Designing a Minibinder Against a Bacterial PIN Domain Protein

The target was a bacterial PIN domain-containing protein, with this sequence: MIYLDTHIVVWLYSGDIGRLSNLSIALINEHDLFVSPIVILELQYLYEIKRITKKASDVIADLSNRIGLEVCNKDFINIITKATNLKWTRDPFDRIIVSNAALGGDVLVTKDQAMLNNYNNSKW

Its binding site consisted of helical surfaces and a short loop. The starting binder had 89 residues: SEEEFKERVEDMVDAFIENNVDVPGGSFVLSIAIGVIATFVEDEEKRKRLIAFAEKLAKKLSGSDREQQAKELRKFGDEIIEKYREIVN

Co-folded model of the target and the binder:
């Protein structure tokens, strides 16, 4: 299984895979796909500030249908506890996204350079 | 616009070819193509028609080696672009 950050989800939704790295495309093609529940909130935020044109529920339902995207059901308190100890970023979305993947040492697909530099199983 | 749609489909096909995405079983290929179609075709009826056409094409995708799969992917993209022109005008 692999985890996707919010930008990867947006690009998959729109079919804009030219923005994805070759490694990311290979990983997405070969593995079961998961997101932190916080990605739902971030997608809704992006919709509300008009950076994407579809609301979170539409994006998640569509990708669940098309590529089998699943929302992670890991224990939320454990995710948040790990996130409170993550100091290399102040962005609460990023802290939770990384901590959600890191609970099981899972791969996180992301272009974010801070994540790539600080989480060993982040890939681009 | 038609030119933007063509460019996006061509980028998609290039990415599939570069990454050796498997043509037999083509569910990933079709899934991404549906995303492109849904992004560019707002009219629900026209969108459904183009998606149905893409589904039929994806079922016919074949290829036993990388060169043949690349040819099939290029043809898939070209036919979708042409069908877009017919449906959307």
């Amino acid at each position: 299984m692999i985890y996707l950050d919010t930008h990867i989800v947006v690009w998959l939704y729109s079919g804009d895979i030219g923005r994805l790295s070759n490694l990311s495309i290979a990983l997405i093609n070969e593995h079961d796909l998961f997101v932190s529940p916080i990605v739902i909130l971030e997608l809704q935020y992006l919709y509300e500030i008009k950076r994407i044109t579809k609301k979170a529920s539409d994006v998640i339902a569509d990708l669940s249908n098309r590529i089998g995207l699943e929302v992670c059901n890991k224990d939320f308190i454990n995710i948040i506890t790990k996130a409170t100890n993550l100091k290399w970023t102040r962005d609460p979305f990023d802290r939770i996204i990384v901590s959600n993947a890191a609970l099981g040492g899972d791969v996180l697909v992301t272009k974010d350079q801070a994540m790539l530099n600080n989480y060993n199983n982040s890939k681009w | 616009s038609e030119e933007e749609f063509k460019e996006r489909v061509e980028d998609m096909v290039d990415a599939f070819i570069e990454n050796n995405v498997d043509v037999p079983g083509g569910s990933f290929v079709l899934s991404i193509a549906i995303g492109v179609i849904a992004t560019f075709v707002e009219d629900e009826e026209k969108r459904k028609r183009l998606i149905a056409f893409a589904e039929k094409l994806a079922k016919k995708l074949s290829g036993s080696d990388r060169e043949q799969q690349a040819k099939e992917l290029r043809k898939f993209g070209d036919e979708i672009i042409e069908k877009y022109r017919e449906i959307v005008n």

The binder's first helix lay against target Asp16, Ile17, Asn22 and Ile25, while its second met target Ser14, Gly15, Ile17, Ile28, Asn29 and Arg66. All structures and effects described here came from computed predictions of the interface, and none was measured. Each mutant was made from and compared with the parent, meaning the best design up to that point.

1. D22N removed the charge from binder Asp22, a loop residue with no stable target contact. The bottom line on D22N was essentially unaffected predicted binding, and the parent stayed. The asparagine only grazed target Asn29, so the charge probably mattered little.

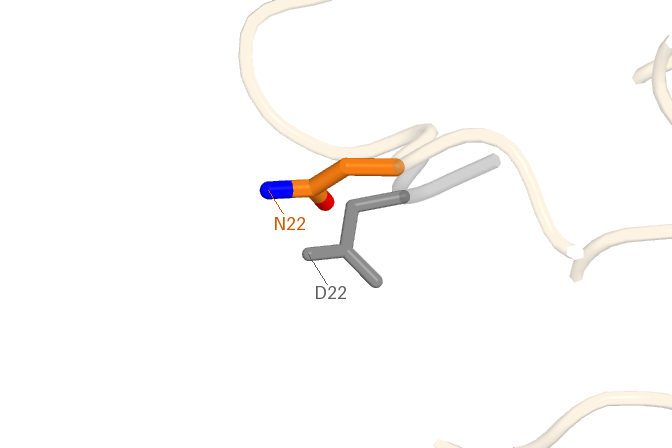
D22N, with the old side chain gray and the new one orange; target residues, blue in close-ups, are too distant to appear here. The close-ups each come from a single predicted structure, whose polar contacts are dashed; the description keeps to bonds found in a majority of the models.

2. V21A+I32L changed binder Val21, which brushed target Ile25 and Asn29, and Ile32 in helix 2, which rested on target Gly15 and Ile17. Checked in silico, the mutant looked like a severe downgrade and was dropped. It had no reliable bound arrangement. Leucine's different branching or alanine's smaller surface may have spoiled the fit.

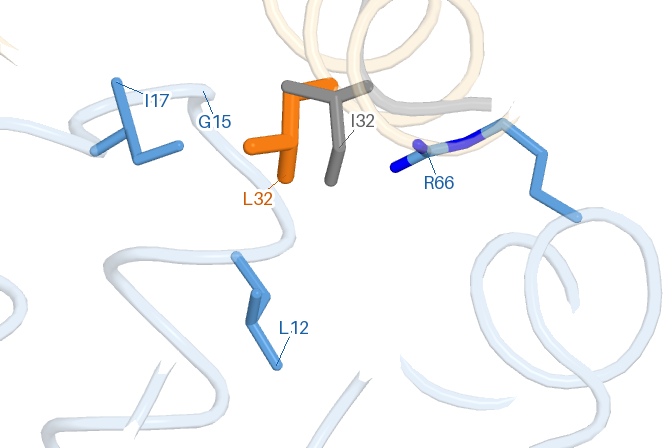
I32L with target Leu12, Gly15, Ile17 and Arg66.

3. S31E+I34Y replaced two binder residues in helix 2 that lay against target Arg66, with Ser31 also hydrogen bonding to it. With this pair, the binder was expected to bind far less tightly, so the parent remained. The mutant could not be placed with confidence. Either larger side chain might have crowded the arginine.

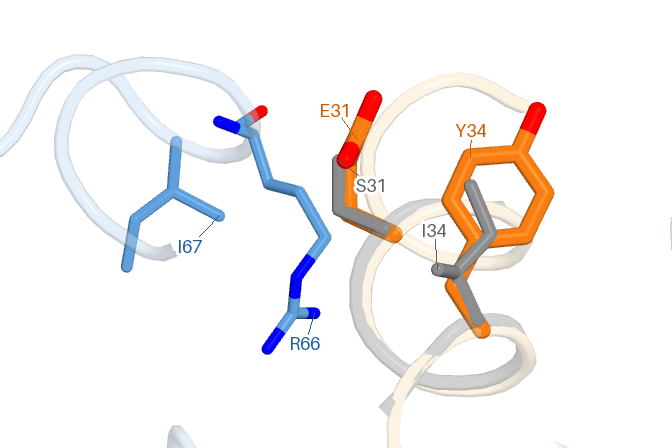
S31E+I34Y with target Arg66 and Ile67.

4. A38K lengthened binder Ala38, which sat in helix 2 without a lasting target contact. According to the structural model, A38K increased binding, and this mutant became the parent. The lysine formed a salt bridge with target Asp62, an attraction that apparently outweighed repulsion from nearby target Arg66.

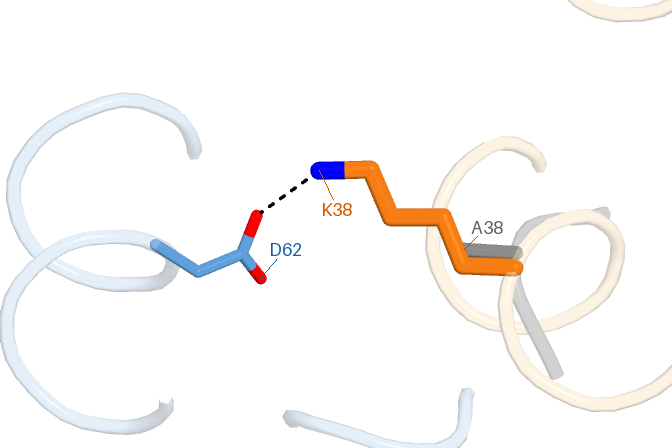
A38K with target Asp62.

5. R8H+E18Q altered helix 1. Binder Arg8 had packed and formed a salt bridge with target Asp16 and hydrogen bonded to the target's Ser14 backbone; binder Glu18 had hydrogen bonded to target Asn22. The bottom line was poorer predicted binding, and the pair was rejected. The new residues only skimmed target Asp16 and Asn22, and binder Ala15 lost its packing against target Ile17. Losing arginine's reach and charge was a plausible cause, though untested alone.

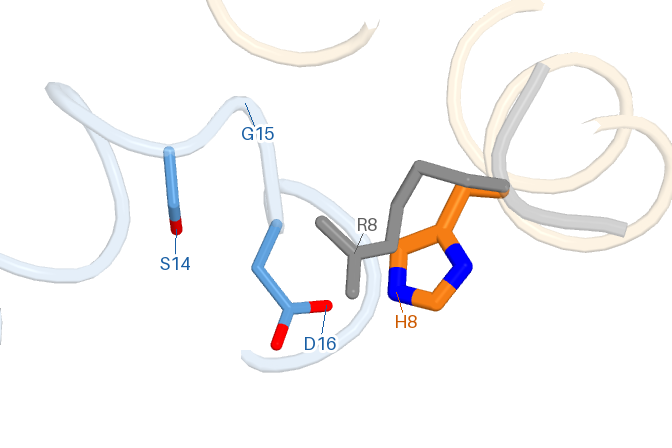
R8H with target Ser14, Gly15 and Asp16.

6. V36A trimmed binder Val36, which rested on target Gly15 from helix 2. Checked in silico, it looked like a wash and was not kept. Alanine scarcely reached target Ser14 and Gly15, suggesting that valine's contact had contributed little.

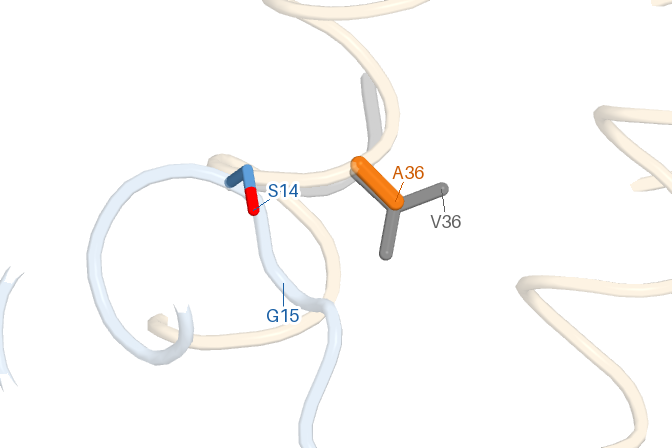
V36A with target Ser14 and Gly15.

7. V36I added a carbon to the same binder valine beside target Gly15. With V36I, the binder was expected to bind more tightly, and the replacement was carried forward. Isoleucine still lay on target Gly15, while binder Ala15 loosened from target Ile17. A snugger fit against the loop was possible, but the contacts did not explain the gain.

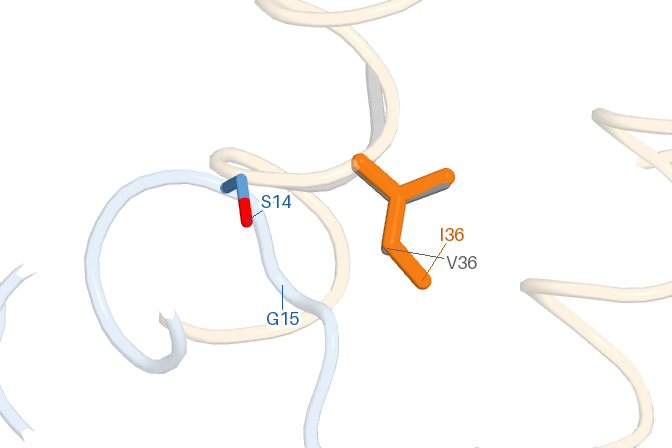
V36I with target Ser14 and Gly15.

8. A15V enlarged binder Ala15 in helix 1, then in faint contact with target Ile17 and Ile25. According to the structural model, binding was about the same, so the parent stayed. Valine packed against both isoleucines, but binder Glu18 lost its hydrogen bond to target Asn22. The extra nonpolar contact seemed to bring no net benefit.

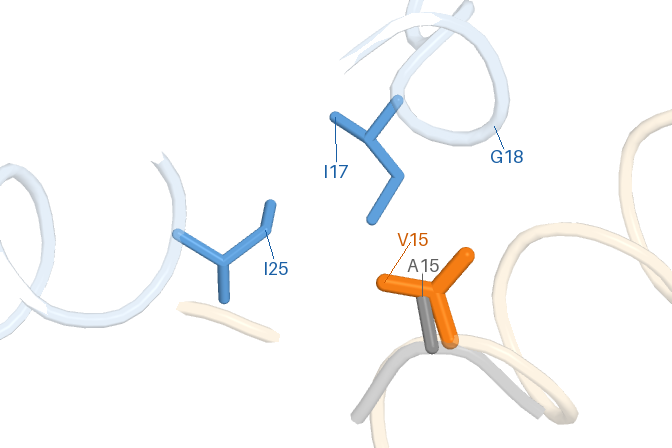
A15V with target Ile17, Gly18 and Ile25.

9. E18D shortened binder Glu18, which lay against target Asn22 and hydrogen bonded to it. The predicted bottom line was little change in binding, and glutamate stayed. Aspartate made no persistent target contact, implying that the bond was dispensable, perhaps because water could replace it.

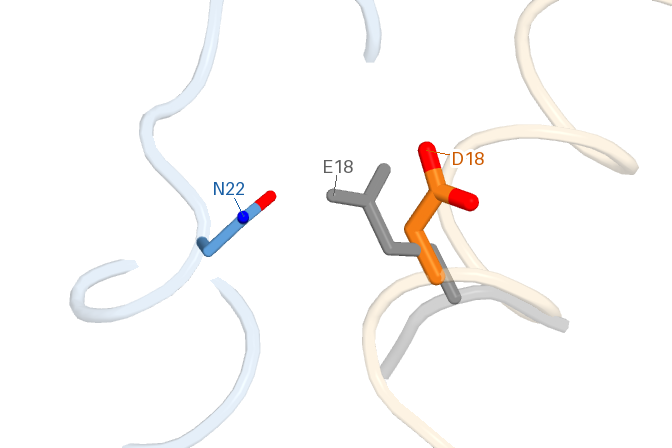
E18D with target Asn22.

10. N19A+S31A removed two polar groups. Binder Asn19 in helix 1 had hydrogen bonded to target Asn22 and touched target Ile25; binder Ser31 had bonded to target Arg66 through both backbone and side chain. Checked in silico, the mutant looked like an upgrade and became the parent. The alanines preserved the packing and the backbone bond, but the side-chain bonds vanished, as did that of binder Glu18. Binder Ala15 now packed against target Ile17, binder Val21 met target Ala26, and the binder's Asp22 backbone bonded to target Asn29. Smaller side chains may have allowed closer seating, though neither replacement could be credited separately.

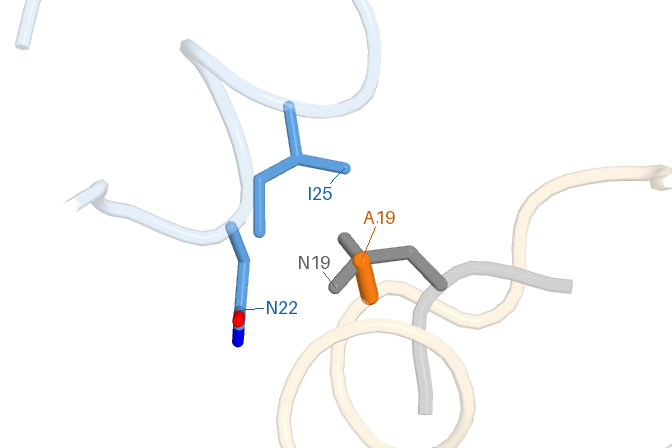
N19A with target Asn22 and Ile25.

11. A19G+G35Y changed binder Ala19, which rested on target Asn22 and Ile25, and Gly35 in helix 2, which grazed target Tyr13, Ser14, Gly15 and Arg66. With both, the binder was expected to bind much less tightly, and neither was kept. No dependable complex emerged. Tyrosine probably lacked room, although the new glycine could also have destabilized helix 1.

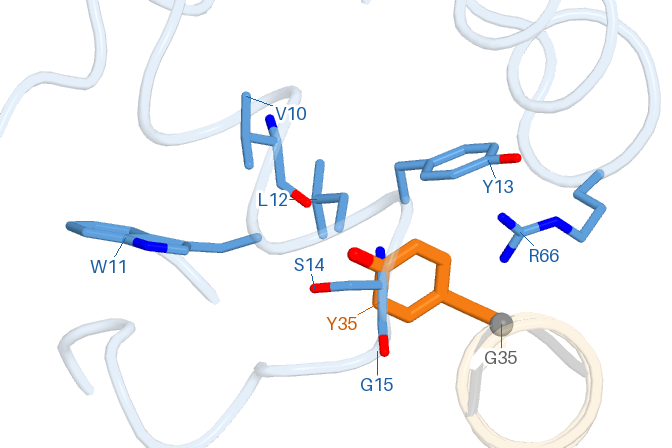
G35Y laid onto the parent's pose, with target Val10, Trp11, Leu12, Tyr13, Ser14, Gly15 and Arg66.

12. D22N recurred, now with binder Asp22 hydrogen bonding through its backbone to target Asn29. According to the structural model, it left binding essentially unaffected, and the parent remained. The bond survived, presumably because it needed no particular side chain.

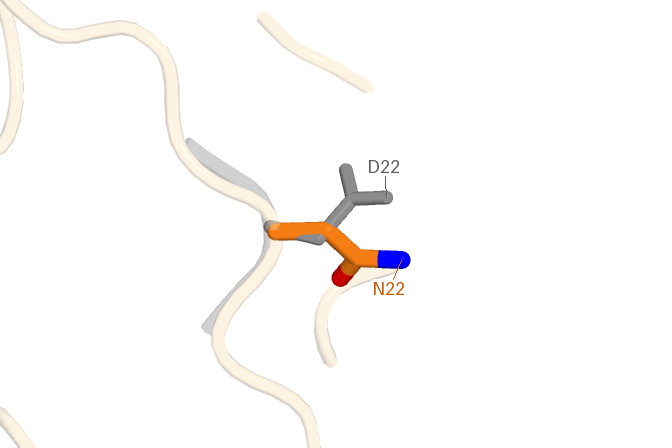
D22N, with no target residue near enough to be drawn.

13. F28Y+I36Y put two tyrosines in helix 2. Binder Phe28 had nestled among target Leu12, Ile17, Ile28 and Asn29, and binder Ile36 against target Gly15. The bottom line was far poorer predicted binding, so the mutant was discarded. Its position on the target was uncertain. A hydroxyl in a largely nonpolar pocket, or a bulky ring against the loop, could have been responsible.

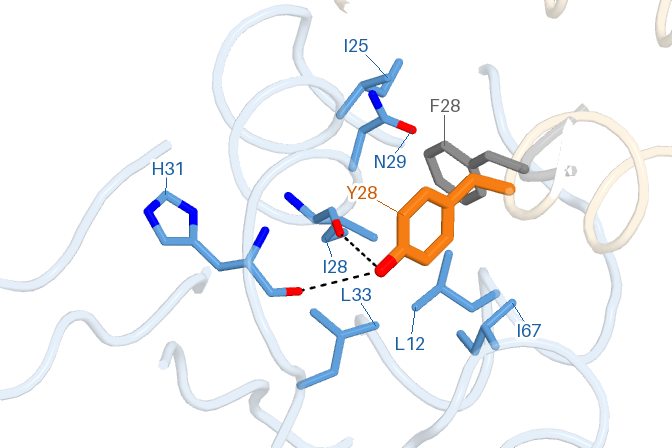
F28Y with target Leu12, Ile25, Ile28, Asn29, His31, Leu33 and Ile67.

14. E18A+D22N neutralized binder Glu18, by then only brushing target Asn22, and binder Asp22, whose backbone bonded to target Asn29. In silico, the pair looked like a wash and was not adopted. Both new residues made only glancing contact with those partners, suggesting that neither the charges nor the bond counted for much.

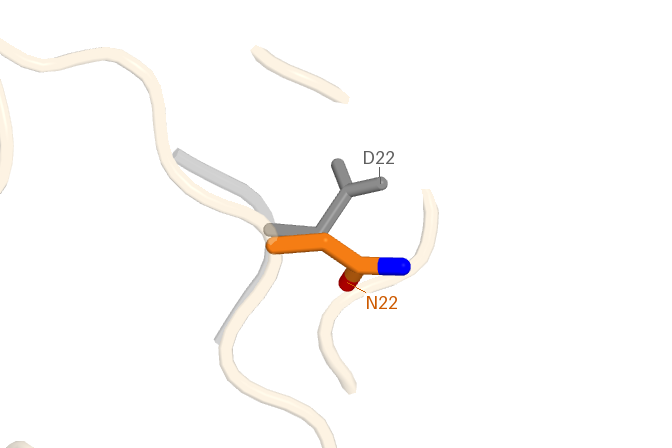
D22N, with no target residue within drawing distance.

15. E18A+Q69K changed binder Glu18, at the edge of target Asn22, and binder Gln69 in helix 4, which had no regular target contact. The mutant was expected to bind about as tightly, and the parent stayed. Alanine still grazed target Asn22, and lysine found no partner. Binder Asp22 lost its backbone bond to target Asn29, again at little apparent cost.

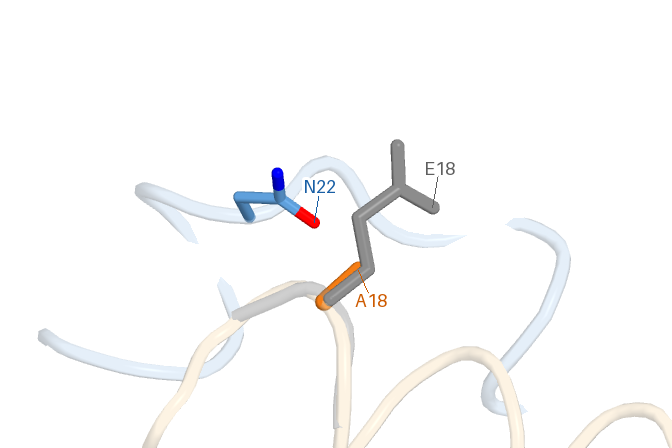
E18A with target Asn22.

16. D11S+P24S replaced binder Asp11 in helix 1, which skimmed target Gly18, and binder Pro24, a loop residue without a stable target contact. According to the structural model, the pair increased binding, and it was carried forward. The serines added no contacts, and binder Val21 lost its packing against target Asn29. The contacts thus left the gain unexplained, though reduced negative charge or a more relaxed loop might have helped.

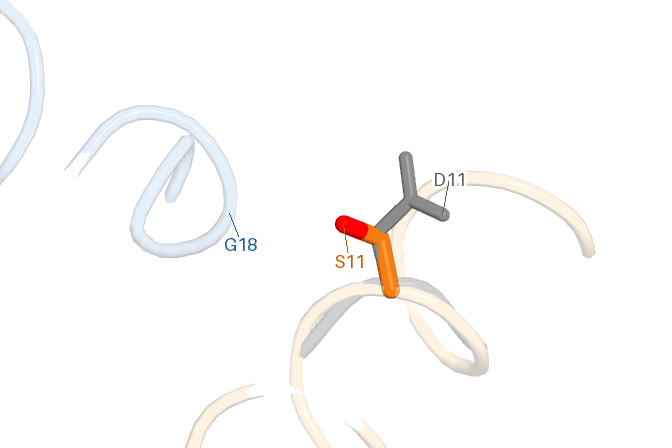
D11S with target Gly18.

17. I36H+T39N altered helix 2, where binder Ile36 lay on target Gly15 and binder Thr39 hydrogen bonded to the target's Ser14 backbone. The bottom line was poorer predicted binding, and the pair was dropped. Histidine kept the packing, but asparagine lost the bond. Binder Arg8 lost its bond to target Ser14 and its packing against target Asp16, and binder Met12 left target Ile17. Binder Val21 and Phe28 gained contacts with target Asn29 and Ile25, respectively, so the binder may have tilted away from the target's loop.

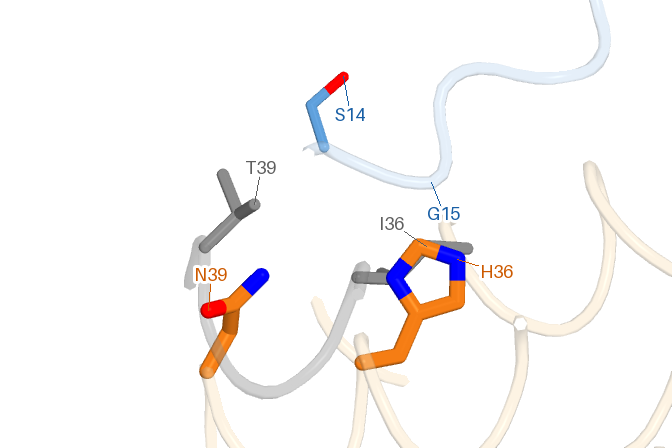
I36H+T39N with target Ser14 and Gly15.

18. V21H replaced binder Val21, which rested on target Ile25 and Ala26. Checked in silico, it looked like a downgrade, and valine stayed. Histidine lay against target Asn29 instead, while binder Ala19 and Asp22 lost their holds on target Asn22 and Asn29, respectively. The larger, more polar ring probably suited this small nonpolar patch poorly.

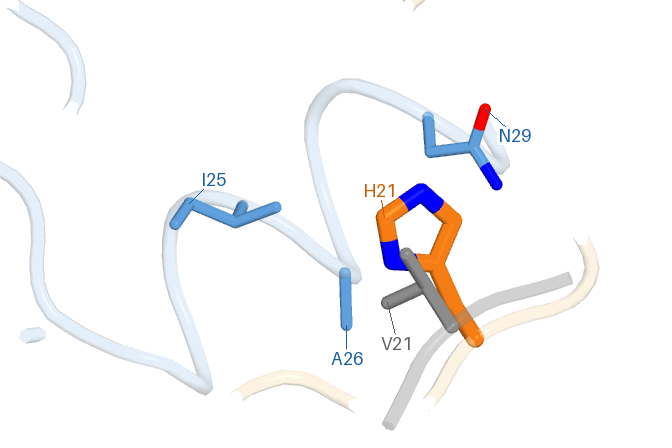
V21H with target Ile25, Ala26 and Asn29.

The best design carried D11S+N19A+P24S+S31A+V36I+A38K. Its interface was modelled with confidence, and it was predicted to bind far better than the starting binder. Its sequence was: SEEEFKERVESMVDAFIEANVDVSGGSFVLAIAIGIIKTFVEDEEKRKRLIAFAEKLAKKLSGSDREQQAKELRKFGDEIIEKYREIVN

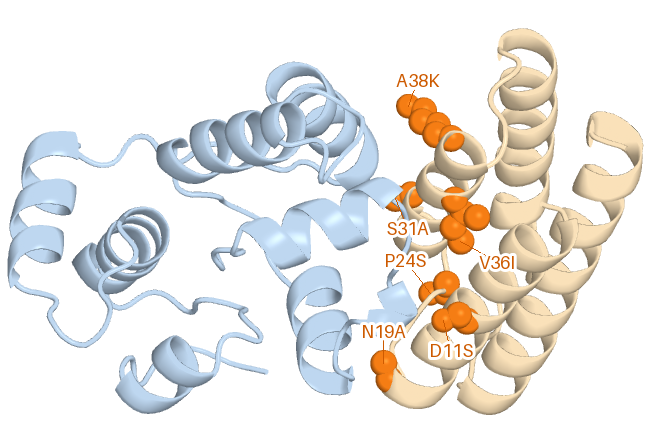
The final complex, with the target pale blue, the binder pale orange and side chains that differ from the start as orange spheres.

Overall, the predictions favored a nonpolar center, with binder Met12, Ala15, Phe16, Phe28 and Ile32 surrounding target Ile17. They also favored compact, nonpolar Val21 against target Ile25 and Ala26, isoleucine at binder position 36 over target Gly15, and alanines at binder positions 19 and 31, tested as a pair. Binder Ala31 and Ile34 lay against target Arg66.

Around that center, the favored design paired long, positive side chains with acids: binder Arg8 with target Asp16, and binder Lys38 with target Asp62. Binder Arg8 and Thr39 also hydrogen bonded to the target's Ser14 backbone. Serines at binder positions 11 and 24 helped jointly, while positions 18, 22 and 69 seemed indifferent to the replacements tried.

The predictions disfavored histidine at binder position 21, and paired changes that disturbed Arg8 or Thr39. The largest predicted losses came with V21A+I32L and with mutants that put tyrosine on the contact face of helix 2. Each of those carried two replacements, so the caution applied to the combinations rather than to any single residue.